Researcher: The target is a bacterial zinc-ribbon domain-containing protein.

Target sequence: MALDFKQGISKQITKLNMKTSTFLEENKIKTFIGTLENDIRDLKVKAGELGYQMWRSGNFDPNQLIPLYKEISTKEAQIQEQEQQMKEIVAKNQQVLGQTSSESLSSAPGNAVICPKCGASCPANVNFCKKCGNKLH

Starting minibinder: REREREERELLYLLLITIFYQITLILYAQIQTIAVKYPNKRVTRILTRLFIYIVRRMLRFIIRIIRRD

The predicted pose of the binder on its target:
């Protein structure tokens, strides 16, 4: 059946696109968190180097470290924001993937459409499958 | 009659879509590795490997399409 072949390919393409899109969205946030972590690591190294140089010279001034520590704190706050955003996106993407798998969906409450031709309706779904006579699906 | 042509075009679309998705996933994995191991040498090697793989896959797809 040519129609089944086209429909099967279209479904596979849609599935692939959704899976790839969710993966890329999650990976973008993960990568950004990684760059913030790298920045923090570099700032900590700079602070250690500066502190050691000050100790060696006998002129240790903690005020020179403060801007570095403020930068680290700012980036830690950004990581917390991104982690919260990741939790929201993961929950949304799990729901979207679940919906795609069970596309057979909720009936519109109270407004089931009746097919004059096709009597097959899912009792859990729509009263009279909207494919009433072919239209539907 | 022309259903065979339509089916063939749909298969090419699926093939191109799969290639595109694989390319996106490979790129995302390379980004993740580049962030985790910030070494200019490793990043350059991975970038060259990525370009090589993409070129090979493109040649393979073009060969399949031209055969038809």
């Amino acid at each position: 059946m040519a129609l089944d072949f086209k429909q099967g390919i279209s479904k596979q393409i849609t599935k692939l696109n959704m899976k790839t899109s969710t993966f890329l969205e999650e990976n973008k946030i993960k990568t950004f968190i990684g760059t913030l972590e790298n920045d923090i690591r570099d700032l900590k190294v700079k602070a250690g180097e500066l502190g050691y140089q000050m100790w060696r010279s006998g002129n240790f001034d903690p005020n020179q470290l403060i801007p570095l520590y403020k930068e680290i704190s700012t980036k830690e706050a950004q990581i917390q924001e991104q982690e919260q955003q990741m939790k929201e996106i993961v929950a949304k993407n799990q729901q979207v993937l679940g919906q795609t798998s069970s596309e057979s969906l909720s009936s519109a409450p109270g407004n089931a459409v009746i097919c004059p031709k096709c009597g097959a309706s899912c009792p859990a779904n729509v009263n009279f499958c909207k494919k009433c006579g072919n239209k539907l699906h | 009659r022309e259903r065979e042509r339509e089916e063939r075009e749909l298969l090419y679309l699926l093939l191109i879509t799969i290639f595109y998705q694989i390319t996106l996933i490979l790129y995302a994995q390379i980004q993740t590795i580049a962030v985790k191991y910030p070494n200019k040498r490793v990043t350059r090697i991975l970038t060259r490997l990525f370009i090589y793989i993409v070129r090979r896959m493109l040649r393979f797809i073009i060969r399949i399409i031209r055969r038809d």

Modeller: The structures and changes in binding described here are all predictions, not measurements.

Researcher: What does E to M at position 7, in the binder's first helix, do?

Modeller: It is expected to hurt. With either the charged glutamate or the nonpolar methionine, the binder has no reliable placement on the target, so contacts cannot say why.

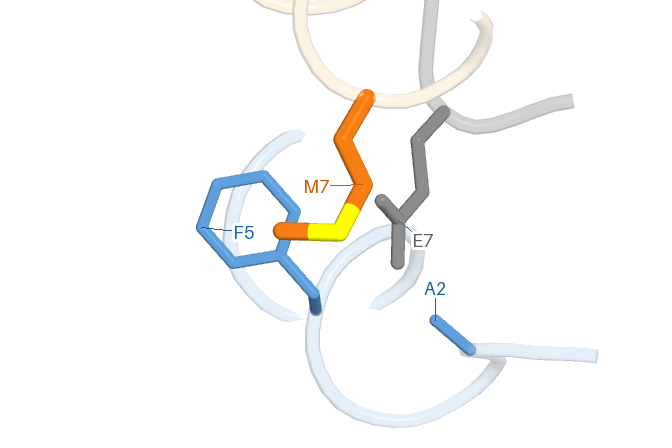
E to M at position 7, with the old side chain gray, the new one orange, and target A2 and F5 blue. Only one of the repeated predictions is pictured each time, with dashes for its possible hydrogen bonds; some don't hold up in repeat predictions, and the text doesn't count them.

Researcher: What about L to F at position 10 with Q to E at position 21, in the same helix?

Modeller: Predicted binding hardly changes. Adding an aromatic ring and a negative charge leaves the pose uncertain, and neither mutation is kept.

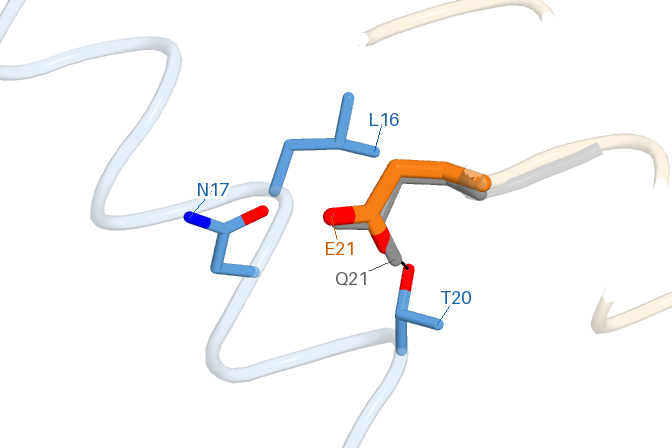
Q to E at position 21, with target L16, N17 and T20.

Researcher: And A to G at position 28?

Modeller: That is expected to hurt. Glycine may destabilize the first helix, though there is no dependable interface to interpret.

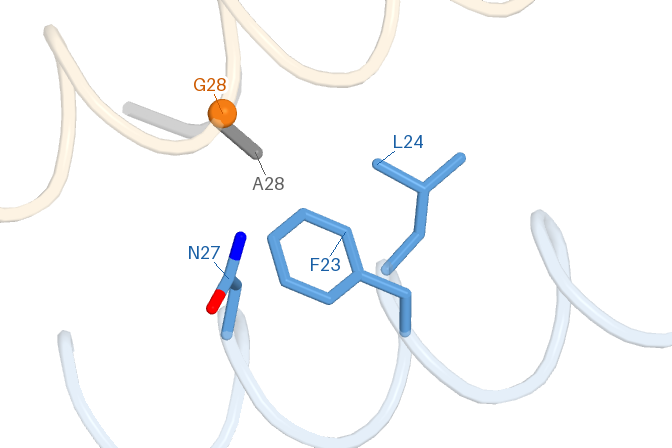
A to G at position 28, with target F23, L24 and N27.

Researcher: How about L to V at position 14 with Q to G at position 21?

Modeller: The pair is expected to hurt. Both new residues are smaller and less suited to a helix, but the pose remains unresolved and their effects cannot be separated.

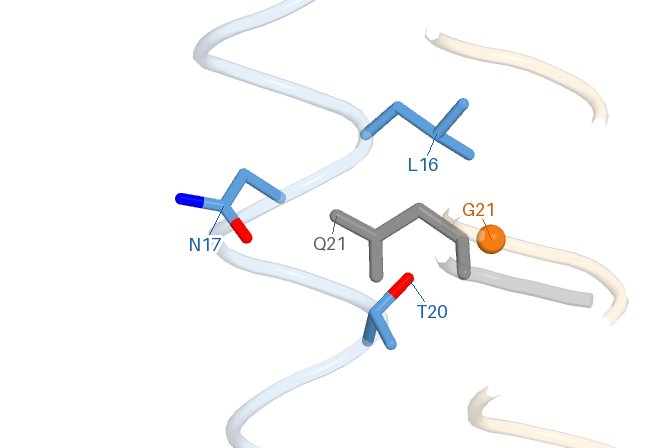
Q to G at position 21, with target L16, N17 and T20.

Researcher: L to E at position 11, together with T to S at position 17?

Modeller: No real difference is expected. The first helix becomes more polar without finding a definite position on the target, so the starting design stays.

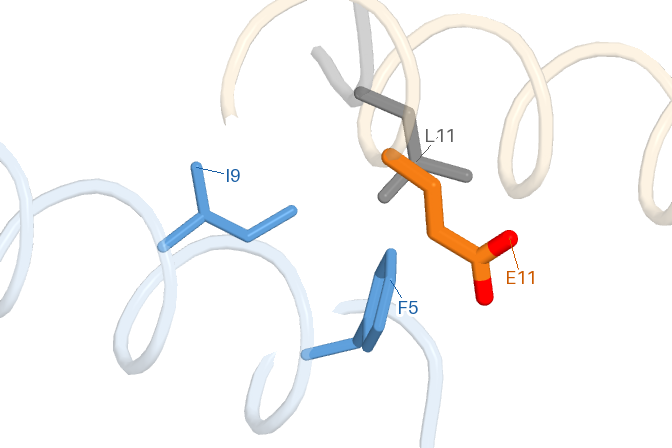
L to E at position 11, with target F5 and I9.

Researcher: What comes of Q to T at position 21 and A to T at position 28?

Modeller: Together they are expected to hurt. Threonine branches close to the backbone, which may strain the helix, but no trustworthy contacts support an explanation.

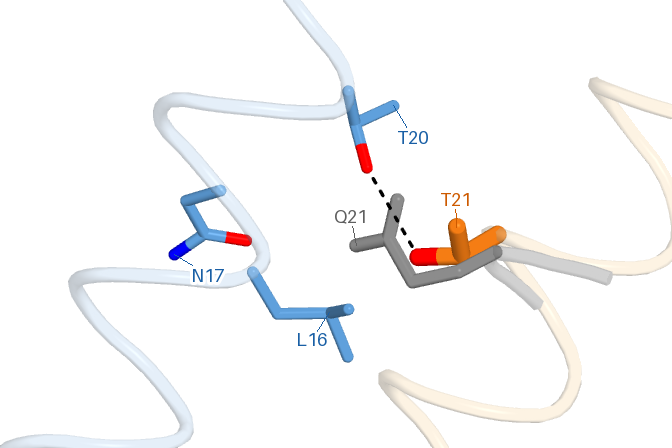
Q to T at position 21, with target L16, N17 and T20.

Researcher: And E to Y at position 7 with A to R at position 28?

Modeller: This variant is expected to hurt binding too. Both side chains grow and the net charge becomes more positive, but where they meet the target is unclear.

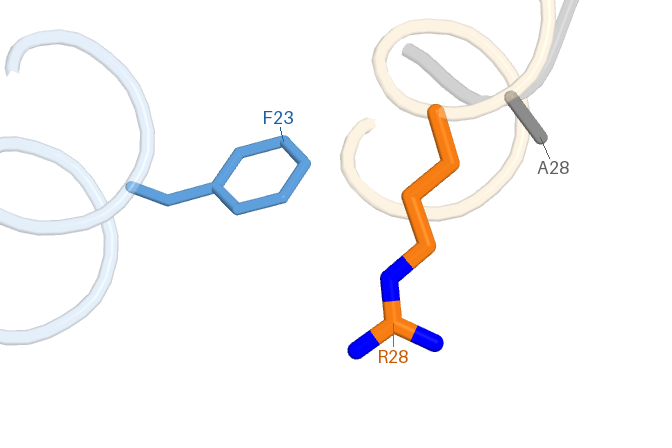
A to R at position 28, with target F23 and the old binder laid onto the new pose.

Researcher: What about A to L at position 28 and Q to H at position 31?

Modeller: They are expected to hurt. A bulkier nonpolar residue and a ring now sit about a turn apart, with no settled pose to show which matters.

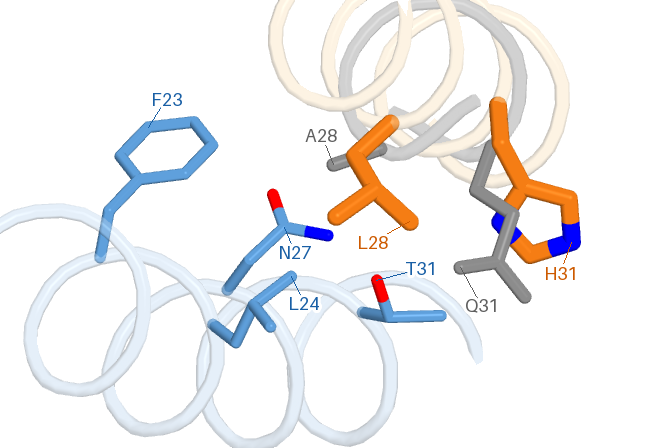
A to L at position 28 and Q to H at position 31, with target F23, L24, N27 and T31.

Researcher: E to L at position 7, plus V to I at position 35?

Modeller: Again, the mutations are expected to hurt. Extra nonpolar surface toward both ends of the first helix leaves the placement in doubt. The starting sequence is still the best design so far.

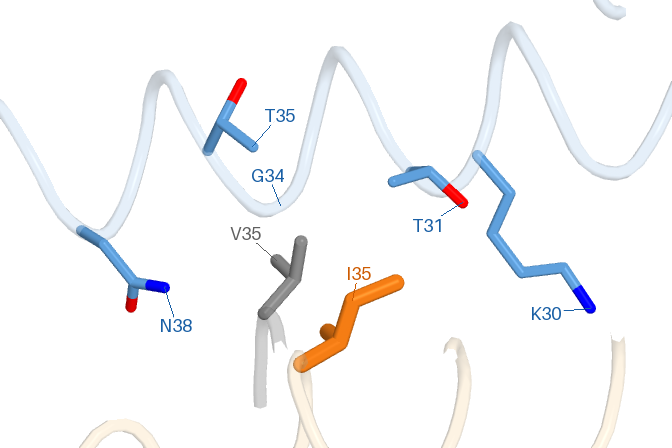
V to I at position 35, with target K30, T31, G34, T35 and N38.

Researcher: What does Q to N at position 21 do?

Modeller: It is expected to help greatly, and this becomes the best design so far. The binder now has a credible pose, in which its N21 hydrogen-bonds to target N17 and T20 and rests against T20. Asparagine keeps glutamine's amide but is one methylene shorter, which plausibly puts that group at the right distance from this polar patch.

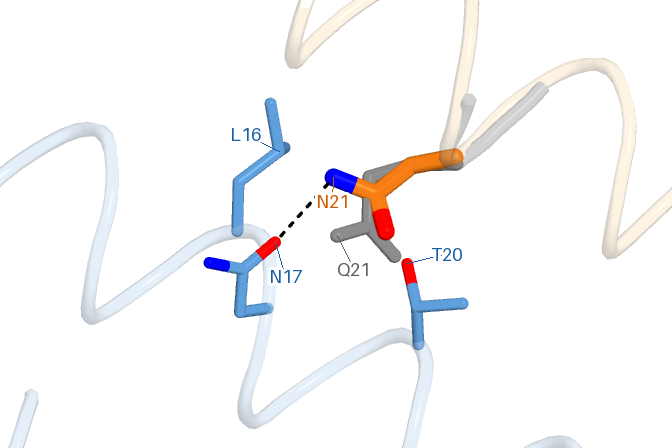
Q to N at position 21, with target L16, N17 and T20.

Researcher: From that design, what about L to V at position 14 and A to S at position 28?

Modeller: The combination is expected to hurt and is dropped. Binder L14 packs against target I9, whereas valine only grazes I9 and I13. Binder R3 also loses its contact with target A2, and binder E7 and L11 lose theirs with target F5. Serine keeps position 28's backbone hydrogen bond to target N27 and adds another bond to it, while binder I25 reaches target T20, but these gains apparently fall short.

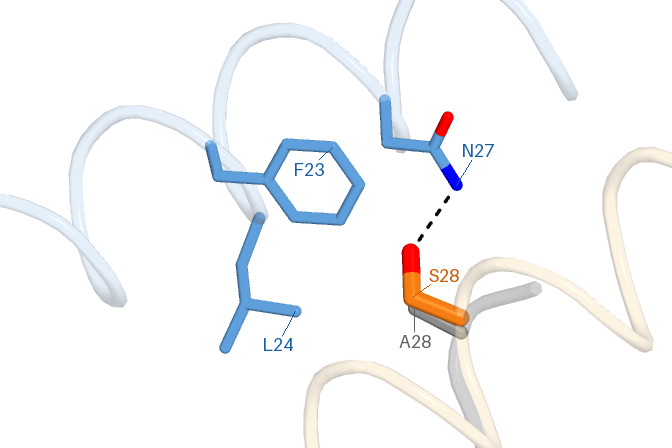
A to S at position 28, with target F23, L24 and N27.

Researcher: R to E at position 3, with L to A at position 10?

Modeller: Binding is expected to stay about level, and neither is kept. Binder E3 merely brushes target A2, where arginine packed. Alanine retains leucine's contact with target I9 but gives up F5 and K6, so some packing at this end seems dispensable.

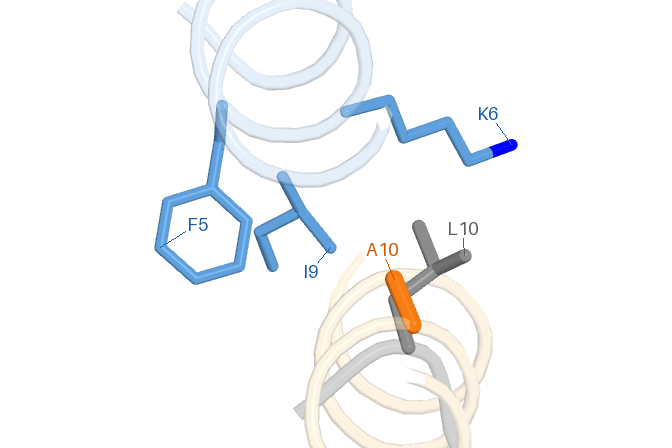
L to A at position 10, with target F5, K6 and I9.

Researcher: How do I to L at position 18 and N to E at position 21 fare?

Modeller: They are expected to hurt badly. Either residue at position 18 lies against target L16. Glutamate at 21 touches target N17 and T20 but hydrogen-bonds only to T20, and binder T17 loses its packing on target I13. Glutamate is longer than asparagine and its carboxylate cannot donate a hydrogen bond, making it the likelier cause, although the pair does not isolate it.

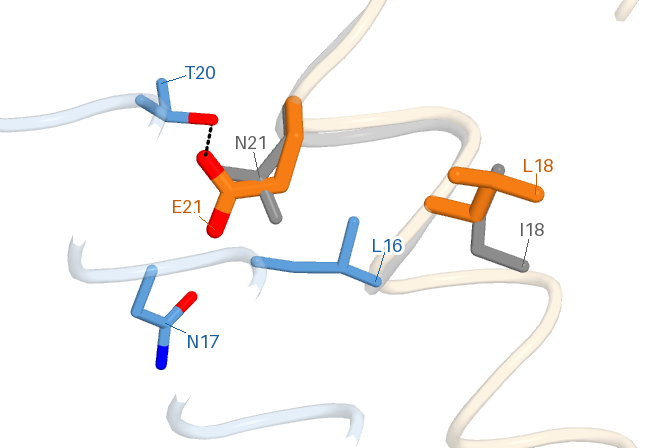
N to E at position 21 and I to L at position 18, with target L16, N17 and T20.

Researcher: And E to K at position 6 with I to L at position 18?

Modeller: That pairing is expected to hurt. Binder E6 forms a salt bridge with target K6, while lysine, carrying the same charge as that partner, makes no lasting contact. Binder L18 still meets target L16, and binder A28 gains packing against target N27. The lost bridge is a plausible reason, but the leucine may contribute.

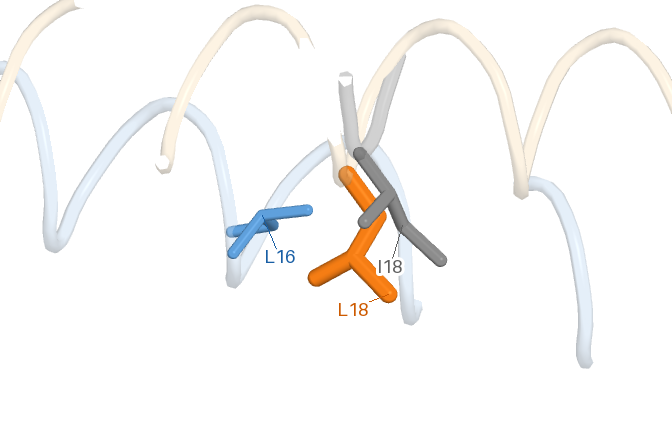
I to L at position 18, with target L16.

Researcher: What about A to S at position 28 alone?

Modeller: It is expected to make little difference, so alanine stays. Serine again adds a hydrogen bond to target N27, and binder T32 gains one to target T31, perhaps only replacing bonds to water. This points to valine at position 14 as the liability in the earlier variant containing S28.

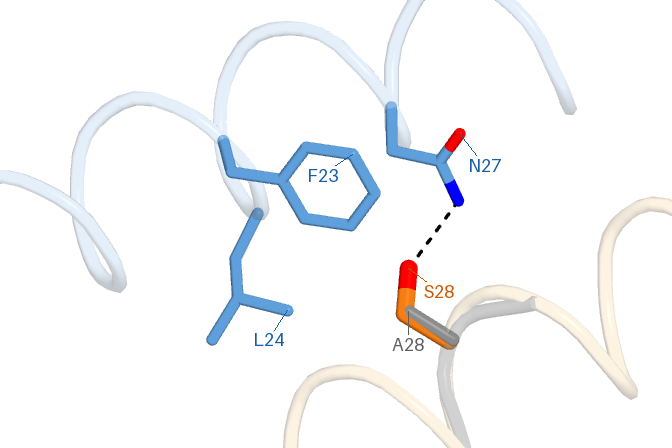
A to S at position 28, with target F23, L24 and N27.

Researcher: T to L at position 32, along with L to S at position 58?

Modeller: These are expected to help, and both join the best design so far. Threonine's hydrogen bond to target N27 gives way to leucine packing against N27 and K30, and binder I25 settles onto target T20. Leucine can cover the carbon portions of such polar side chains. Position 58, in the binder's second helix, has no persistent target contact before or after, so position 32 is the likelier contributor, though that remains an inference.

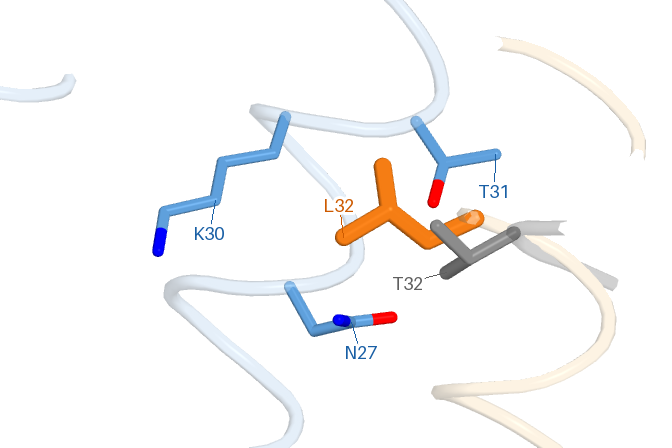
T to L at position 32, with target N27, K30 and T31.

Researcher: What does D to Q at position 68 do?

Modeller: Essentially no change is expected, and it is not carried forward. Neither residue at the binder's tail engages the target steadily.

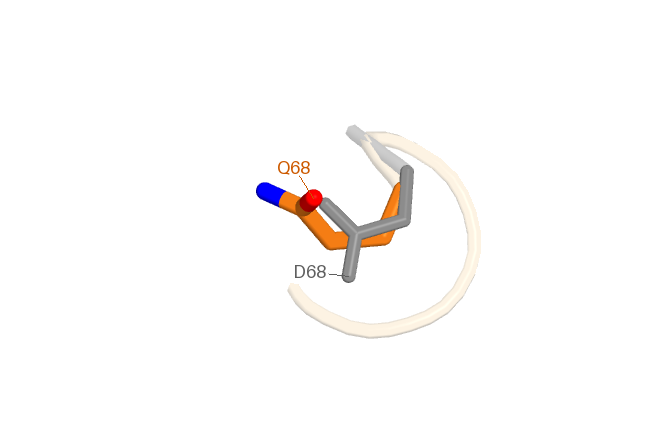
D to Q at position 68, with no target residue close enough to draw.

Researcher: And F to A at position 19, Y to R at position 20 and R to N at position 67?

Modeller: As a group they are expected to help, and all are kept. Positions 19 and 67 make no stable target contact either way. Arginine at 20 just skims target N17, where tyrosine had no consistent contact, and binder N21 gains a hydrogen bond to the backbone of target L16. The neighbouring mutations may let N21 seat better, but none can be credited individually.

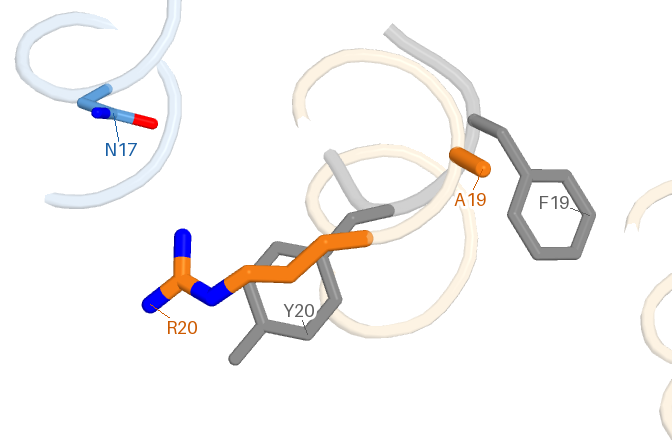
Y to R at position 20 and F to A at position 19, with target N17.

Researcher: Which design is best overall?

Modeller: The one carrying A19, R20, N21, L32, S58 and N67, which has a confidently modelled interface and is predicted to bind far better than the start.

Final sequence: REREREERELLYLLLITIARNITLILYAQIQLIAVKYPNKRVTRILTRLFIYIVRRMSRFIIRIIRND

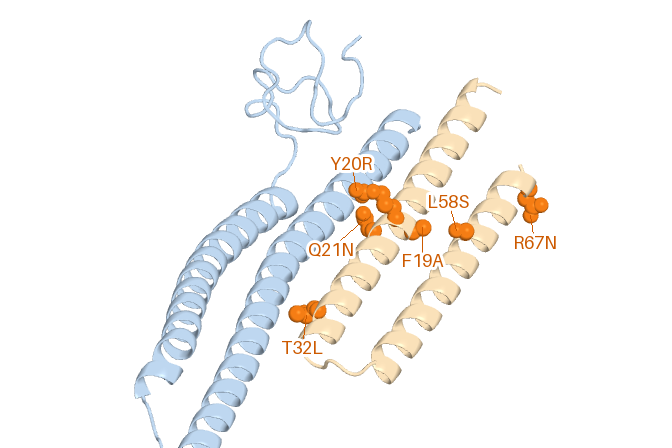
The final complex, with the target pale blue, the binder pale orange, and side chains that differ from the start as orange spheres.

Researcher: So what does this target want from a binder?

Modeller: The predictions favor one long helix lying along the target's helical surface, with a short amide at its centre. Binder N21 hydrogen-bonds to target N17, T20 and the L16 backbone. Designs with glutamine, glutamate, glycine or threonine there all fare worse, though the last three come with other mutations.

At one end, binder leucines 10, 11, 13 and 14 cover target F5, I9 and I13, while binder R3 and E7 lie against target A2 and F5. Leucine is favored at 14, whereas positions 3 and 10 appear tolerant. Toward the other end, binder L24 and I25 cover target T20, F23 and L24, and binder Q29 hydrogen-bonds to target N27. Nonpolar side chains also seem to suit positions 32 and 35, where leucine meets target N27, K30 and T31, and valine meets T31, G34 and T35.

The predictions argue against valine at 14 and, less certainly, lysine at 6 opposite target K6. No replacement tried for binder A28 brings an expected gain, even one that adds a hydrogen bond.